Q: How does a nanobody hold a surface where greasy helix side chains lie among acids and amides, all needing partners once water is displaced? The target is a bacterial HicB-like antitoxin domain-containing protein, and both chains are numbered sequentially, without an antibody numbering scheme.

Target: MGDSVIADLVTNHRLKYSRLLVEIFMKAELTAIIERATEGGYWAICPEISGANGQGETIEEAKENLELAIQLIIEDRMADIRRGITEDAIEETILIP

Starting nanobody: QVQLVESGGGSVQAGGSLRLSCAASGRTSSIKATAWFRQAPGKERENVAVILSGGPYTYYAESVKGRFTISRDNAKNTVYLQMNSLKPEDTAVYYCAALTSTGGSLLSPSGYDYWGQGTQVTVSS

The predicted pose of the binder on its target:
């Protein structure tokens, strides 16, 4: 188990690198299930992120709105966590195979 | 192109209420999120609340939870910030911001493409 370059970056510039970590996480593969609604338009959900959904007139719009919902959910959670951690906390990155 | 105009600021005694309005014009259908930020003298601009255009999702800064409510009137292309139980610490210039392209933090000023000119809120003790 080795050290992570991402962990070092977050330690040095916490606020800026919190945004970087969110962007890195958002580029991980998450599942979008997109269905056409019977009344027209599309609905999208993400099975991995409870409560996230998006809708739109096109598949692209529904997916984009889902992405924004996921982003806000994650950013809200990270803001709550950041308020609660001590200055001697250690932040590390793990990868889930 | 989007234009945002804030209104509703003013002076009020502690414990009072104000409602801010952010009227949007131009390509308003391109707005994906709207946020309120505030900047007190000598401090950095900080997020107060966020509302997404594509659903019921909102966010509030811890300092305003339970006191402030962000809402949207799509017919008027206007986002509101209802501010209750105001404290002297809420004194700041309040800015409305809109996001039309993705790629940045929803809680950071750098994530937003368009800004209003700001409206002053002053809460006296």
């Amino acid at each position: 188990m080795g050290d992570s370059v991402i962990a070092d970056l977050v330690t040095n510039h916490r606020l800026k690198y919190s945004r970087l970590l969110v962007e890195i996480f958002m580029k991980a593969e998450l599942t979008a299930i997109i269905e056409r609604a019977t009344e027209g338009g599309y609905w999208a959900i993400c099975p991995e992120i409870s409560g996230a959904n998006g809708q739109g007139e096109t598949i692209e719009e529904a997916k984009e709105n889902l992405e924004l919902a996921i982003q806000l959910i994650i950013e809200d959670r990270m803001a709550d966590i950041r308020r609660g951690i001590t200055e001697d906390a250690i932040e590390e990155t793990i990868l889930i195979p | 192109q989007v234009q945002l105009v804030e209104s509703g600021g003013g002076s009020v005694q502690a414990g009072g209420s104000l409602r801010l309005s952010c009227a949007a014009s131009g390509r308003t259908s391109s707005i994906k999120a709207t946020a309120w930020f505030r900047q007190a003298p000598g401090k950095e601009r900080e997020n107060v609340a966020v509302i997404l255009s594509g659903g019921p999702y909102t966010y509030y800064a811890e300092s305003v939870k339970g006191r402030f409510t962000i809402s949207r009137d799509n017919a008027k292309n206007t986002v509101y910030l209802q501010m209750n139980s105001l404290k002297p610490e809420d004194t700041a210039v309040y800015y409305c911001a809109a996001l039309t392209s993705t790629g940045g933090s929803l809680l950071s000023p750098s994530g937003y493409d368009y800004w209003g000119q700001g409206t002053q809120v002053t809460v006296s003790s």

A: It has to cover the hydrocarbon while satisfying the polar groups. The target's helical face presents Leu68, Ala69, Leu72 and Ile73 among Glu64, Asn65, Gln71, Glu75 and Asp76, with Trp43 and Asn53 on neighbouring strands. The starting nanobody meets it with all three CDR loops, while framework Glu62 pairs with target Arg83. All structures and binding effects here are model predictions, not experimental findings.

Q: What does p.Ser101Gln do in the binder's CDR3?

A: The mutant ranks about level with the starting design. Neither serine nor the longer glutamine keeps steady contact with the target, and the mutation is set aside.

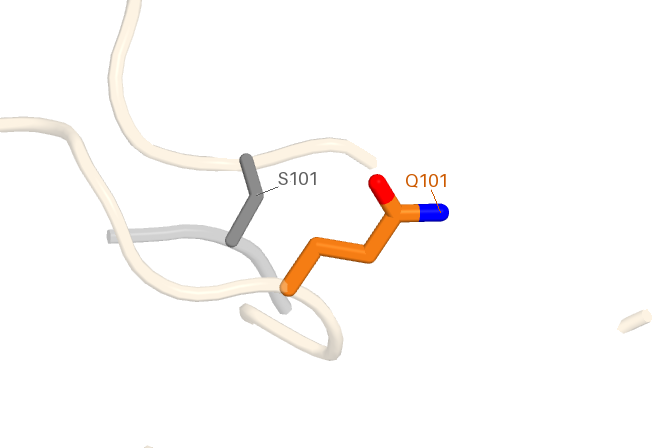
Close-up of p.Ser101Gln, with the old side chain gray, the new one orange, and no target residue (blue in these views) near enough to draw. Only one of the repeated predictions is pictured each time, with dashes for its possible hydrogen bonds; a bond that most other predictions lack is treated as absent in the text.

Q: And p.Lys32Gln, in CDR1?

A: It ranks worse. Lys32 lies against target Glu64 and Leu68 and forms a salt bridge with Glu64, whereas the mutant cannot be placed reliably. Glutamine has no charge, so losing that ion pair is a likely cause.

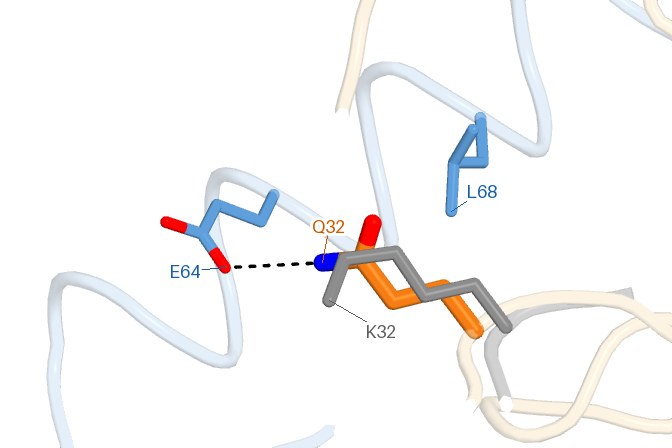
The p.Lys32Gln site with target Glu64 and Leu68.

Q: What about p.Val50Pro/p.Gly103Arg, in CDR2 and CDR3?

A: This pair ranks worse than the start. Val50 only grazes target Leu72, Gly103 has no steady partner, and the mutant's placement is uncertain. Proline could distort the backbone or arginine could crowd its loop, but the effects cannot be separated.

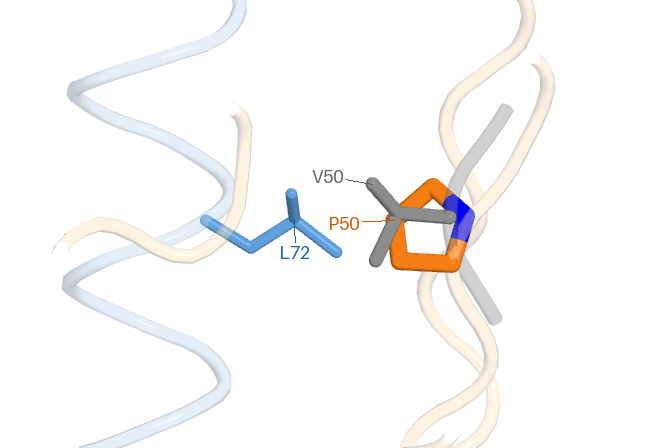
The p.Val50Pro site with target Leu72.

Q: How does p.Gly54Ser fare in CDR2?

A: Worse, and without a dependable binding geometry. Gly54 merely brushes target Asn65, so the contacts explain little. The loop may need glycine's small size or backbone freedom.

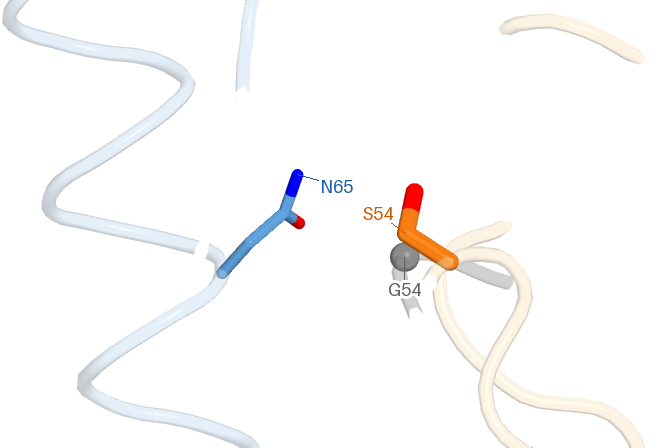
The p.Gly54Ser variant laid onto the earlier pose, with target Asn65.

Q: What happens with p.Tyr59Asp/p.Leu107Pro?

A: The mutant ranks far worse. In the starting design, CDR2's Tyr59 rests on target Leu72 and Asp76, and CDR3's Leu107 donates a backbone hydrogen bond to Glu75. No convincing complex emerges after the change. Aspartate could repel Asp76, and proline lacks the backbone NH for that bond, so either may be responsible.

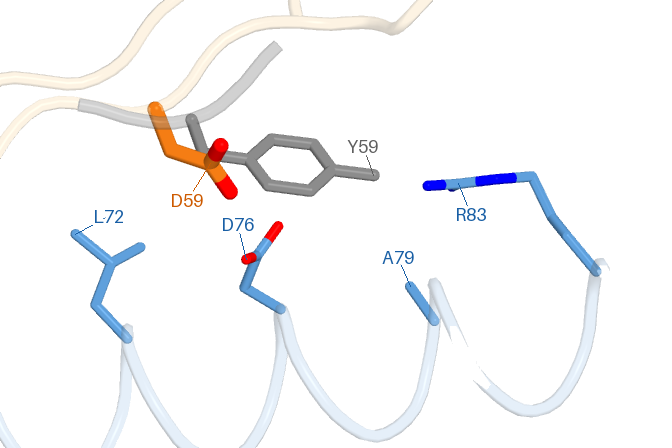
The p.Tyr59Asp site with target Leu72, Asp76, Ala79 and Arg83.

Q: And p.Tyr59Ser/p.Ser101Gln?

A: This one ranks better and becomes the best design so far, with both mutations carried forward. Ser59 still touches target Leu72 and Asp76, and its short reach allows a new hydrogen bond to Asp76. Binder Thr102 also gains contact with Glu64. Gln101 has no steady partner and makes no difference alone, so the serine probably accounts for the gain.

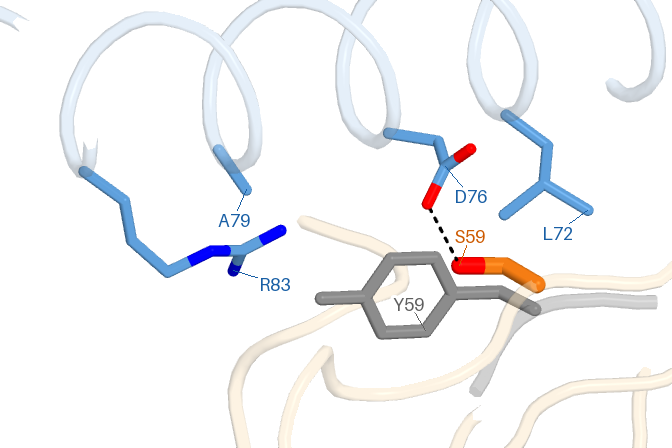
The p.Tyr59Ser site with target Leu72, Asp76, Ala79 and Arg83.

Q: What does p.Gly104Asn do in CDR3?

A: The ranking hardly moves, and the mutation is not kept. The hydrogen bond to target Gln71 comes from the backbone, so asparagine makes it just as glycine does. Binder Thr102 loses touch with Leu68 at no evident cost.

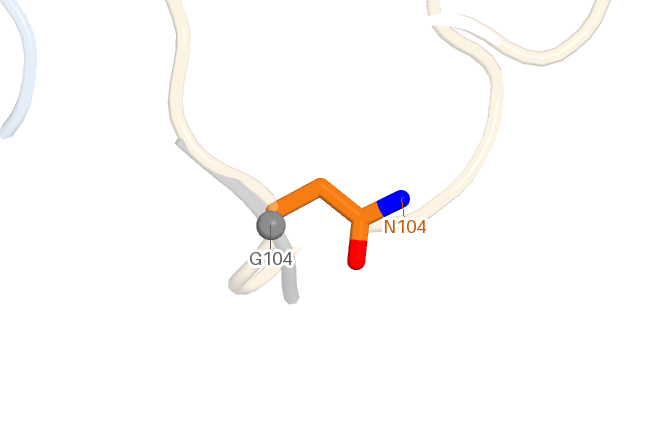
Close-up of p.Gly104Asn, with no target residue near enough to draw.

Q: What about p.Val50Glu?

A: It ranks far worse than the best design so far, in which Val50 sits against target Leu72. The mutant has no trustworthy docked position, plausibly because burying a carboxylate beside leucine strips away its water without supplying a partner.

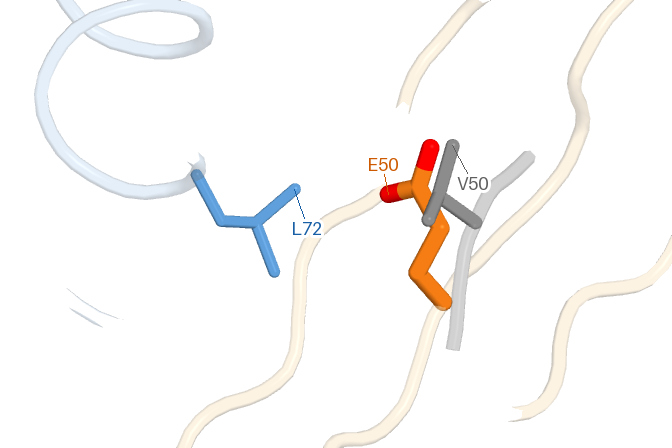
The p.Val50Glu site with target Leu72.

Q: And p.Leu52Gly, also in CDR2?

A: Far worse is the result. Leu52 covers target Leu68, Ala69 and Leu72, the hydrophobic middle of the site, and with glycine the binder finds no clear seat. Removing the side chain probably leaves a hollow over that patch.

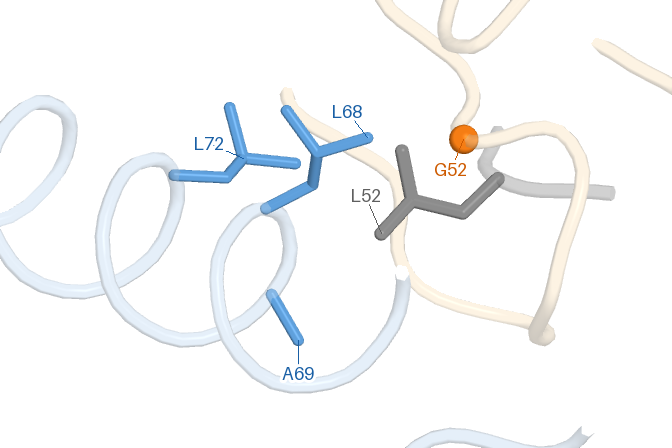
The p.Leu52Gly site with target Leu68, Ala69 and Leu72.

Q: How does p.Tyr57Arg compare?

A: It ranks worse. Tyr57, in CDR2, touches target Ala69 and hydrogen bonds to Asn53 and to the backbone of Gly51 and Asn53. With arginine the binder docks differently, and the new side chain forms a salt bridge with Glu67 while leaning on Leu68 and Gln71. That ion pair apparently does not repay the loss of the original arrangement.

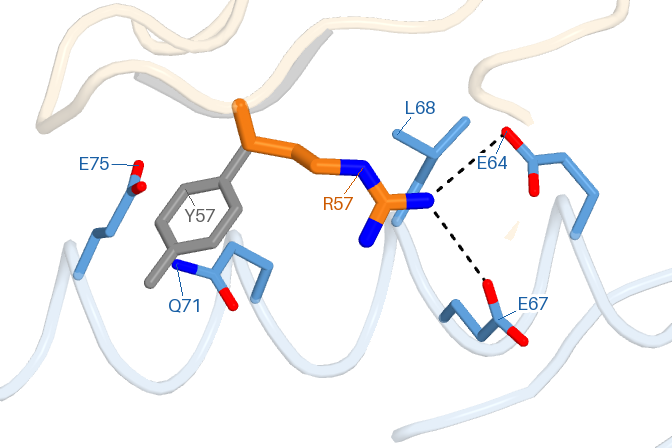
The p.Tyr57Arg site with the old binder laid onto the new pose, showing target Glu64, Glu67, Leu68, Gln71 and Glu75.

Q: What comes of p.Pro56Leu, next door?

A: The mutant ranks better and takes over as the best design so far. Pro56 has no steady target contact, but Leu56 reaches Trp43 and Asn53 and makes a backbone hydrogen bond to Asn53. Leucine offers both a greasy partner for tryptophan and the NH that proline lacks, which may explain the gain. Binder Tyr57 also changes partners, giving up its bonds to Gly51 and Asn53 to lie against Leu72 and Ile73 and hydrogen bond to Asp76.

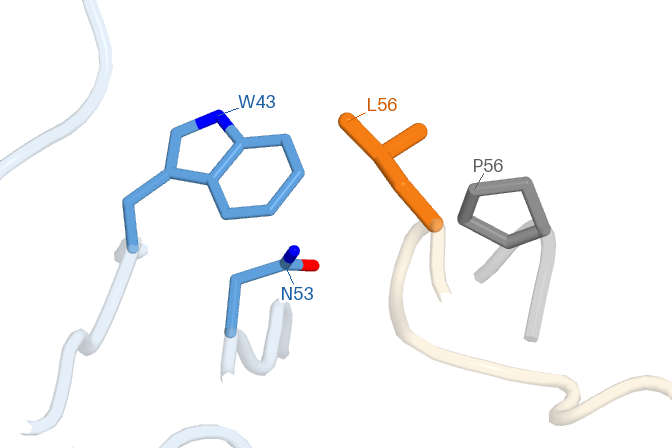
The p.Pro56Leu site with target Trp43 and Asn53.

Q: What about p.Ser59Tyr/p.Ser108Arg?

A: Together they rank far worse. Ser59's hydrogen bond to target Asp76 is at stake, while Ser108 in CDR3 has no steady partner. The mutant's docking is unresolved. Restoring tyrosine reverses an apparently useful change, but the arginine may contribute too.

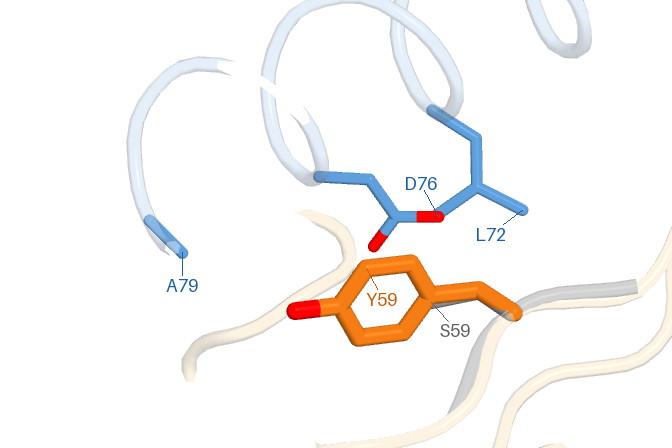
The p.Ser59Tyr variant laid onto the earlier pose, with target Leu72, Asp76 and Ala79.

Q: And p.Leu107Phe?

A: That ranks far worse. Leu107 now fits against target Leu72 and Glu75 while its backbone bonds to Glu75. Phenylalanine is also hydrophobic, yet yields no reliable complex, suggesting that its rigid ring does not fit the space.

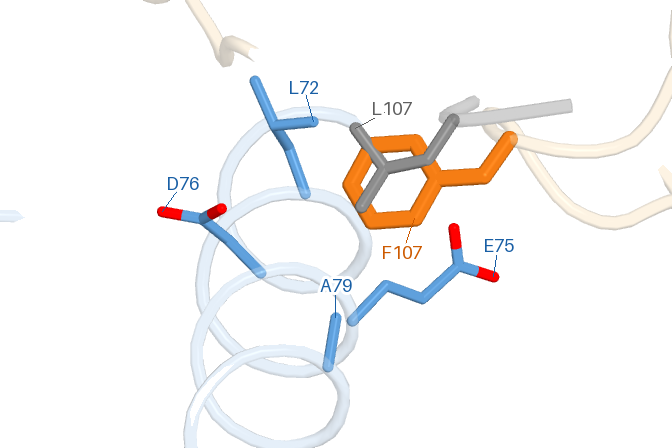
The p.Leu107Phe site with target Leu72, Glu75, Asp76 and Ala79.

Q: How does p.Gly55His do in CDR2?

A: It ranks far worse than the best design so far. Gly55 skims target Asn53, Gly54 and Gln55. Histidine settles against Trp43 and Gln55, but binder Leu56 loses its hold on Trp43 and Asn53, including the backbone bond. The new contact seems to displace a more valuable one.

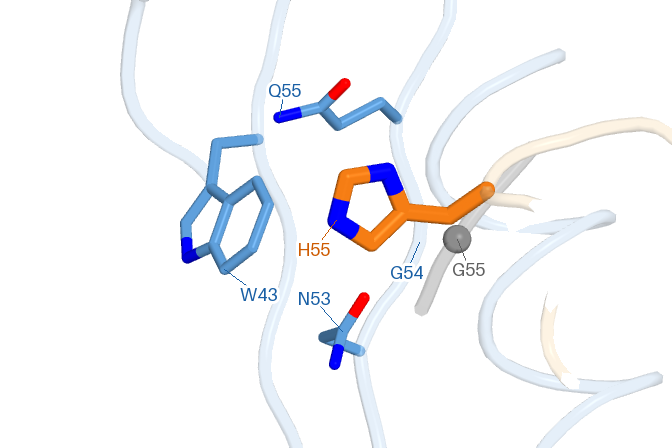
The p.Gly55His site with target Trp43, Asn53, Gly54 and Gln55.

Q: What does p.Tyr57Phe do?

A: The mutant ranks far worse. Without the hydroxyl there is no hydrogen bond from this position to target Asp76. The pose shifts, and the ring leaves Leu72 for Gly51, Ala52, Asn53 and Ala69, though it still touches Ile73. Binder Leu56 loses Trp43 and its bond to Asn53, and Lys32 loses Leu68. The hydroxyl therefore appears to help position the whole binder.

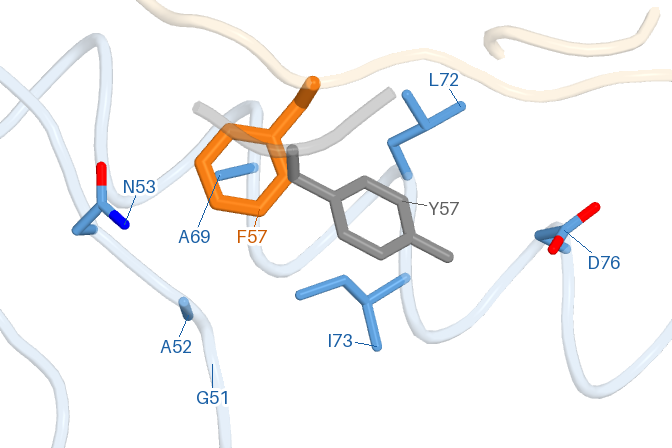
The p.Tyr57Phe site with target Gly51, Ala52, Asn53, Ala69, Leu72, Ile73 and Asp76.

Q: And p.Val50Tyr/p.Thr102Gln?

A: This combination ranks far worse. Val50 contacts target Leu72 and Thr102 contacts Leu68, but the mutant's position is in doubt. Both replacements are larger and could crowd the helix, so neither can be singled out.

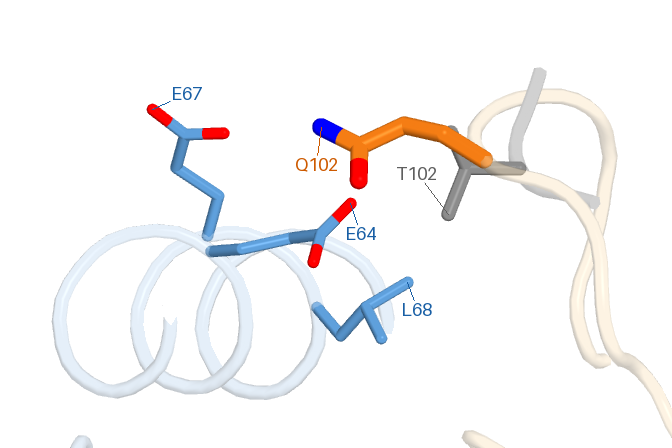
The p.Thr102Gln variant laid onto the earlier pose, with target Glu64, Glu67 and Leu68.

Q: What about p.Gly54Thr/p.Leu56Asn?

A: It ranks far worse. Thr54 gains a hydrogen bond to target Asn65, which glycine only brushes, but Asn56 keeps none of leucine's contacts with Trp43 and Asn53. Binder Tyr57 leaves Leu72 and Asp76 for its former partners, Gly51 and Asn53, and Thr102 loses Leu68. Either mutation could drive this rearrangement, and the new bond does not appear to compensate.

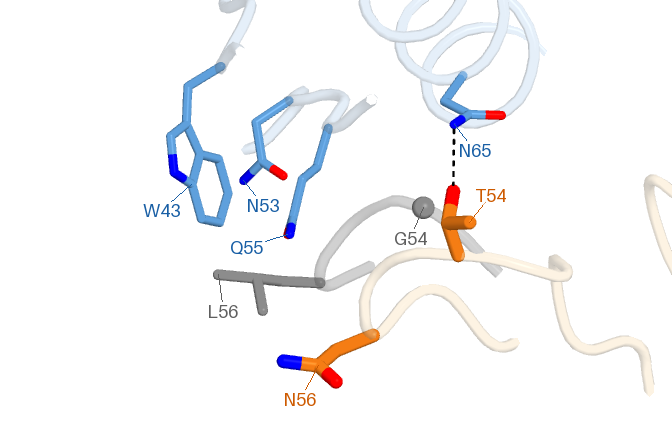
The p.Gly54Thr/p.Leu56Asn sites with target Trp43, Asn53, Gln55 and Asn65.

Q: How does p.Thr34Ser/p.Ser59Tyr fare?

A: Far worse, with no well-defined complex. Thr34 in CDR1 has no steady target contact, whereas Ser59 touches Leu72 and bonds to Asp76. A second poor result with Tyr59 suggests that the ring no longer suits this interface, although a structural role for Thr34 cannot be excluded.

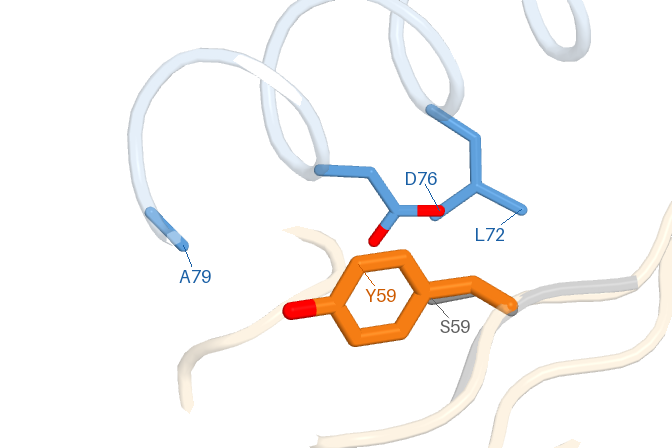
The p.Ser59Tyr variant laid onto the earlier pose, alongside target Leu72, Asp76 and Ala79.

Q: And p.Leu52Ile?

A: It ranks better, making it the best design so far. Isoleucine keeps leucine's contacts with target Leu68, Ala69 and Leu72 and adds Asn65, while binder Ser53 gains a hydrogen bond to Asn65. Lys32 and Thr102 both lose touch with Leu68. Branching closer to the backbone may seat CDR2 more snugly while preserving the hydrophobic cover.

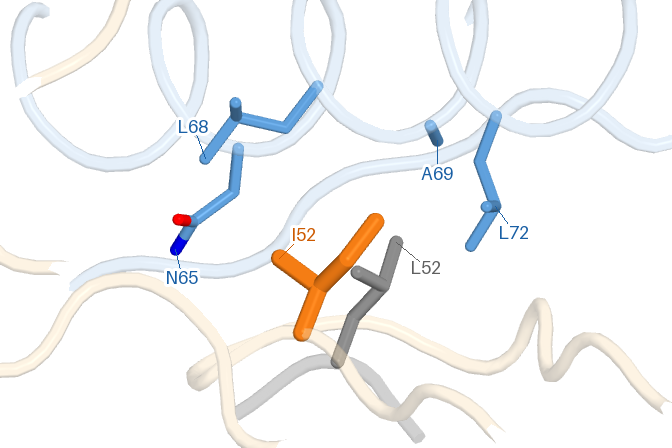
The p.Leu52Ile site with target Asn65, Leu68, Ala69 and Leu72.

Q: Which design is best overall?

A: The one carrying p.Leu52Ile/p.Pro56Leu/p.Tyr59Ser/p.Ser101Gln. It ranks far better than the start, and its interface is predicted with confidence.

Final nanobody: QVQLVESGGGSVQAGGSLRLSCAASGRTSSIKATAWFRQAPGKERENVAVIISGGLYTSYAESVKGRFTISRDNAKNTVYLQMNSLKPEDTAVYYCAALTQTGGSLLSPSGYDYWGQGTQVTVSS

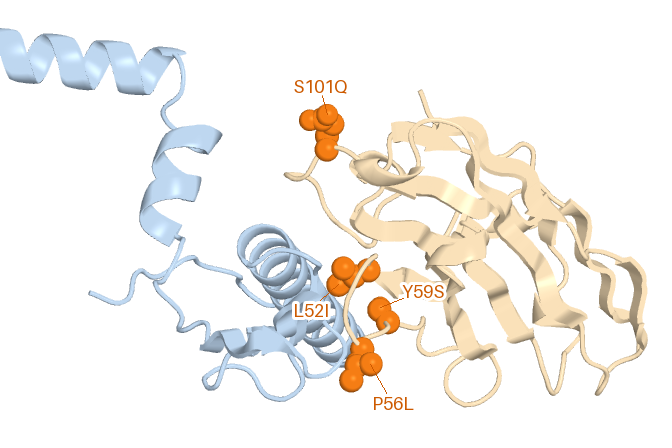
The final complex, with the target pale blue, the binder pale orange and the side chains that differ from the start as orange spheres.

Q: What does this target want from a binder?

A: The predictions favor aliphatic cover for the target's Leu68, Ala69 and Leu72 patch, with binder Ile52 over it and Val50, Leu106 and Leu107 alongside. Binder Leu56 extends the interface to target Trp43 and Asn53.

Around that core, they favor partners for the target's polar groups: a positive charge at binder position 32 for Glu64, and the hydroxyls of Tyr57 and Ser59 for Asp76. Binder Ser53 bonds to Asn65, CDR3 bonds to Gln71 and Glu75 largely through its backbone, and Glu62 retains its salt bridge with Arg83, though Ser53 and Glu62 are never varied.

On the binder, the predictions argue against an acid at 50, a missing side chain at 52, arginine or phenylalanine at 57, phenylalanine at 107, and added bulk at glycines 54 and 55. Positions 101 and 104 tolerate the changes tried. A new contact appears to help only when the loop can make it without giving up a better one.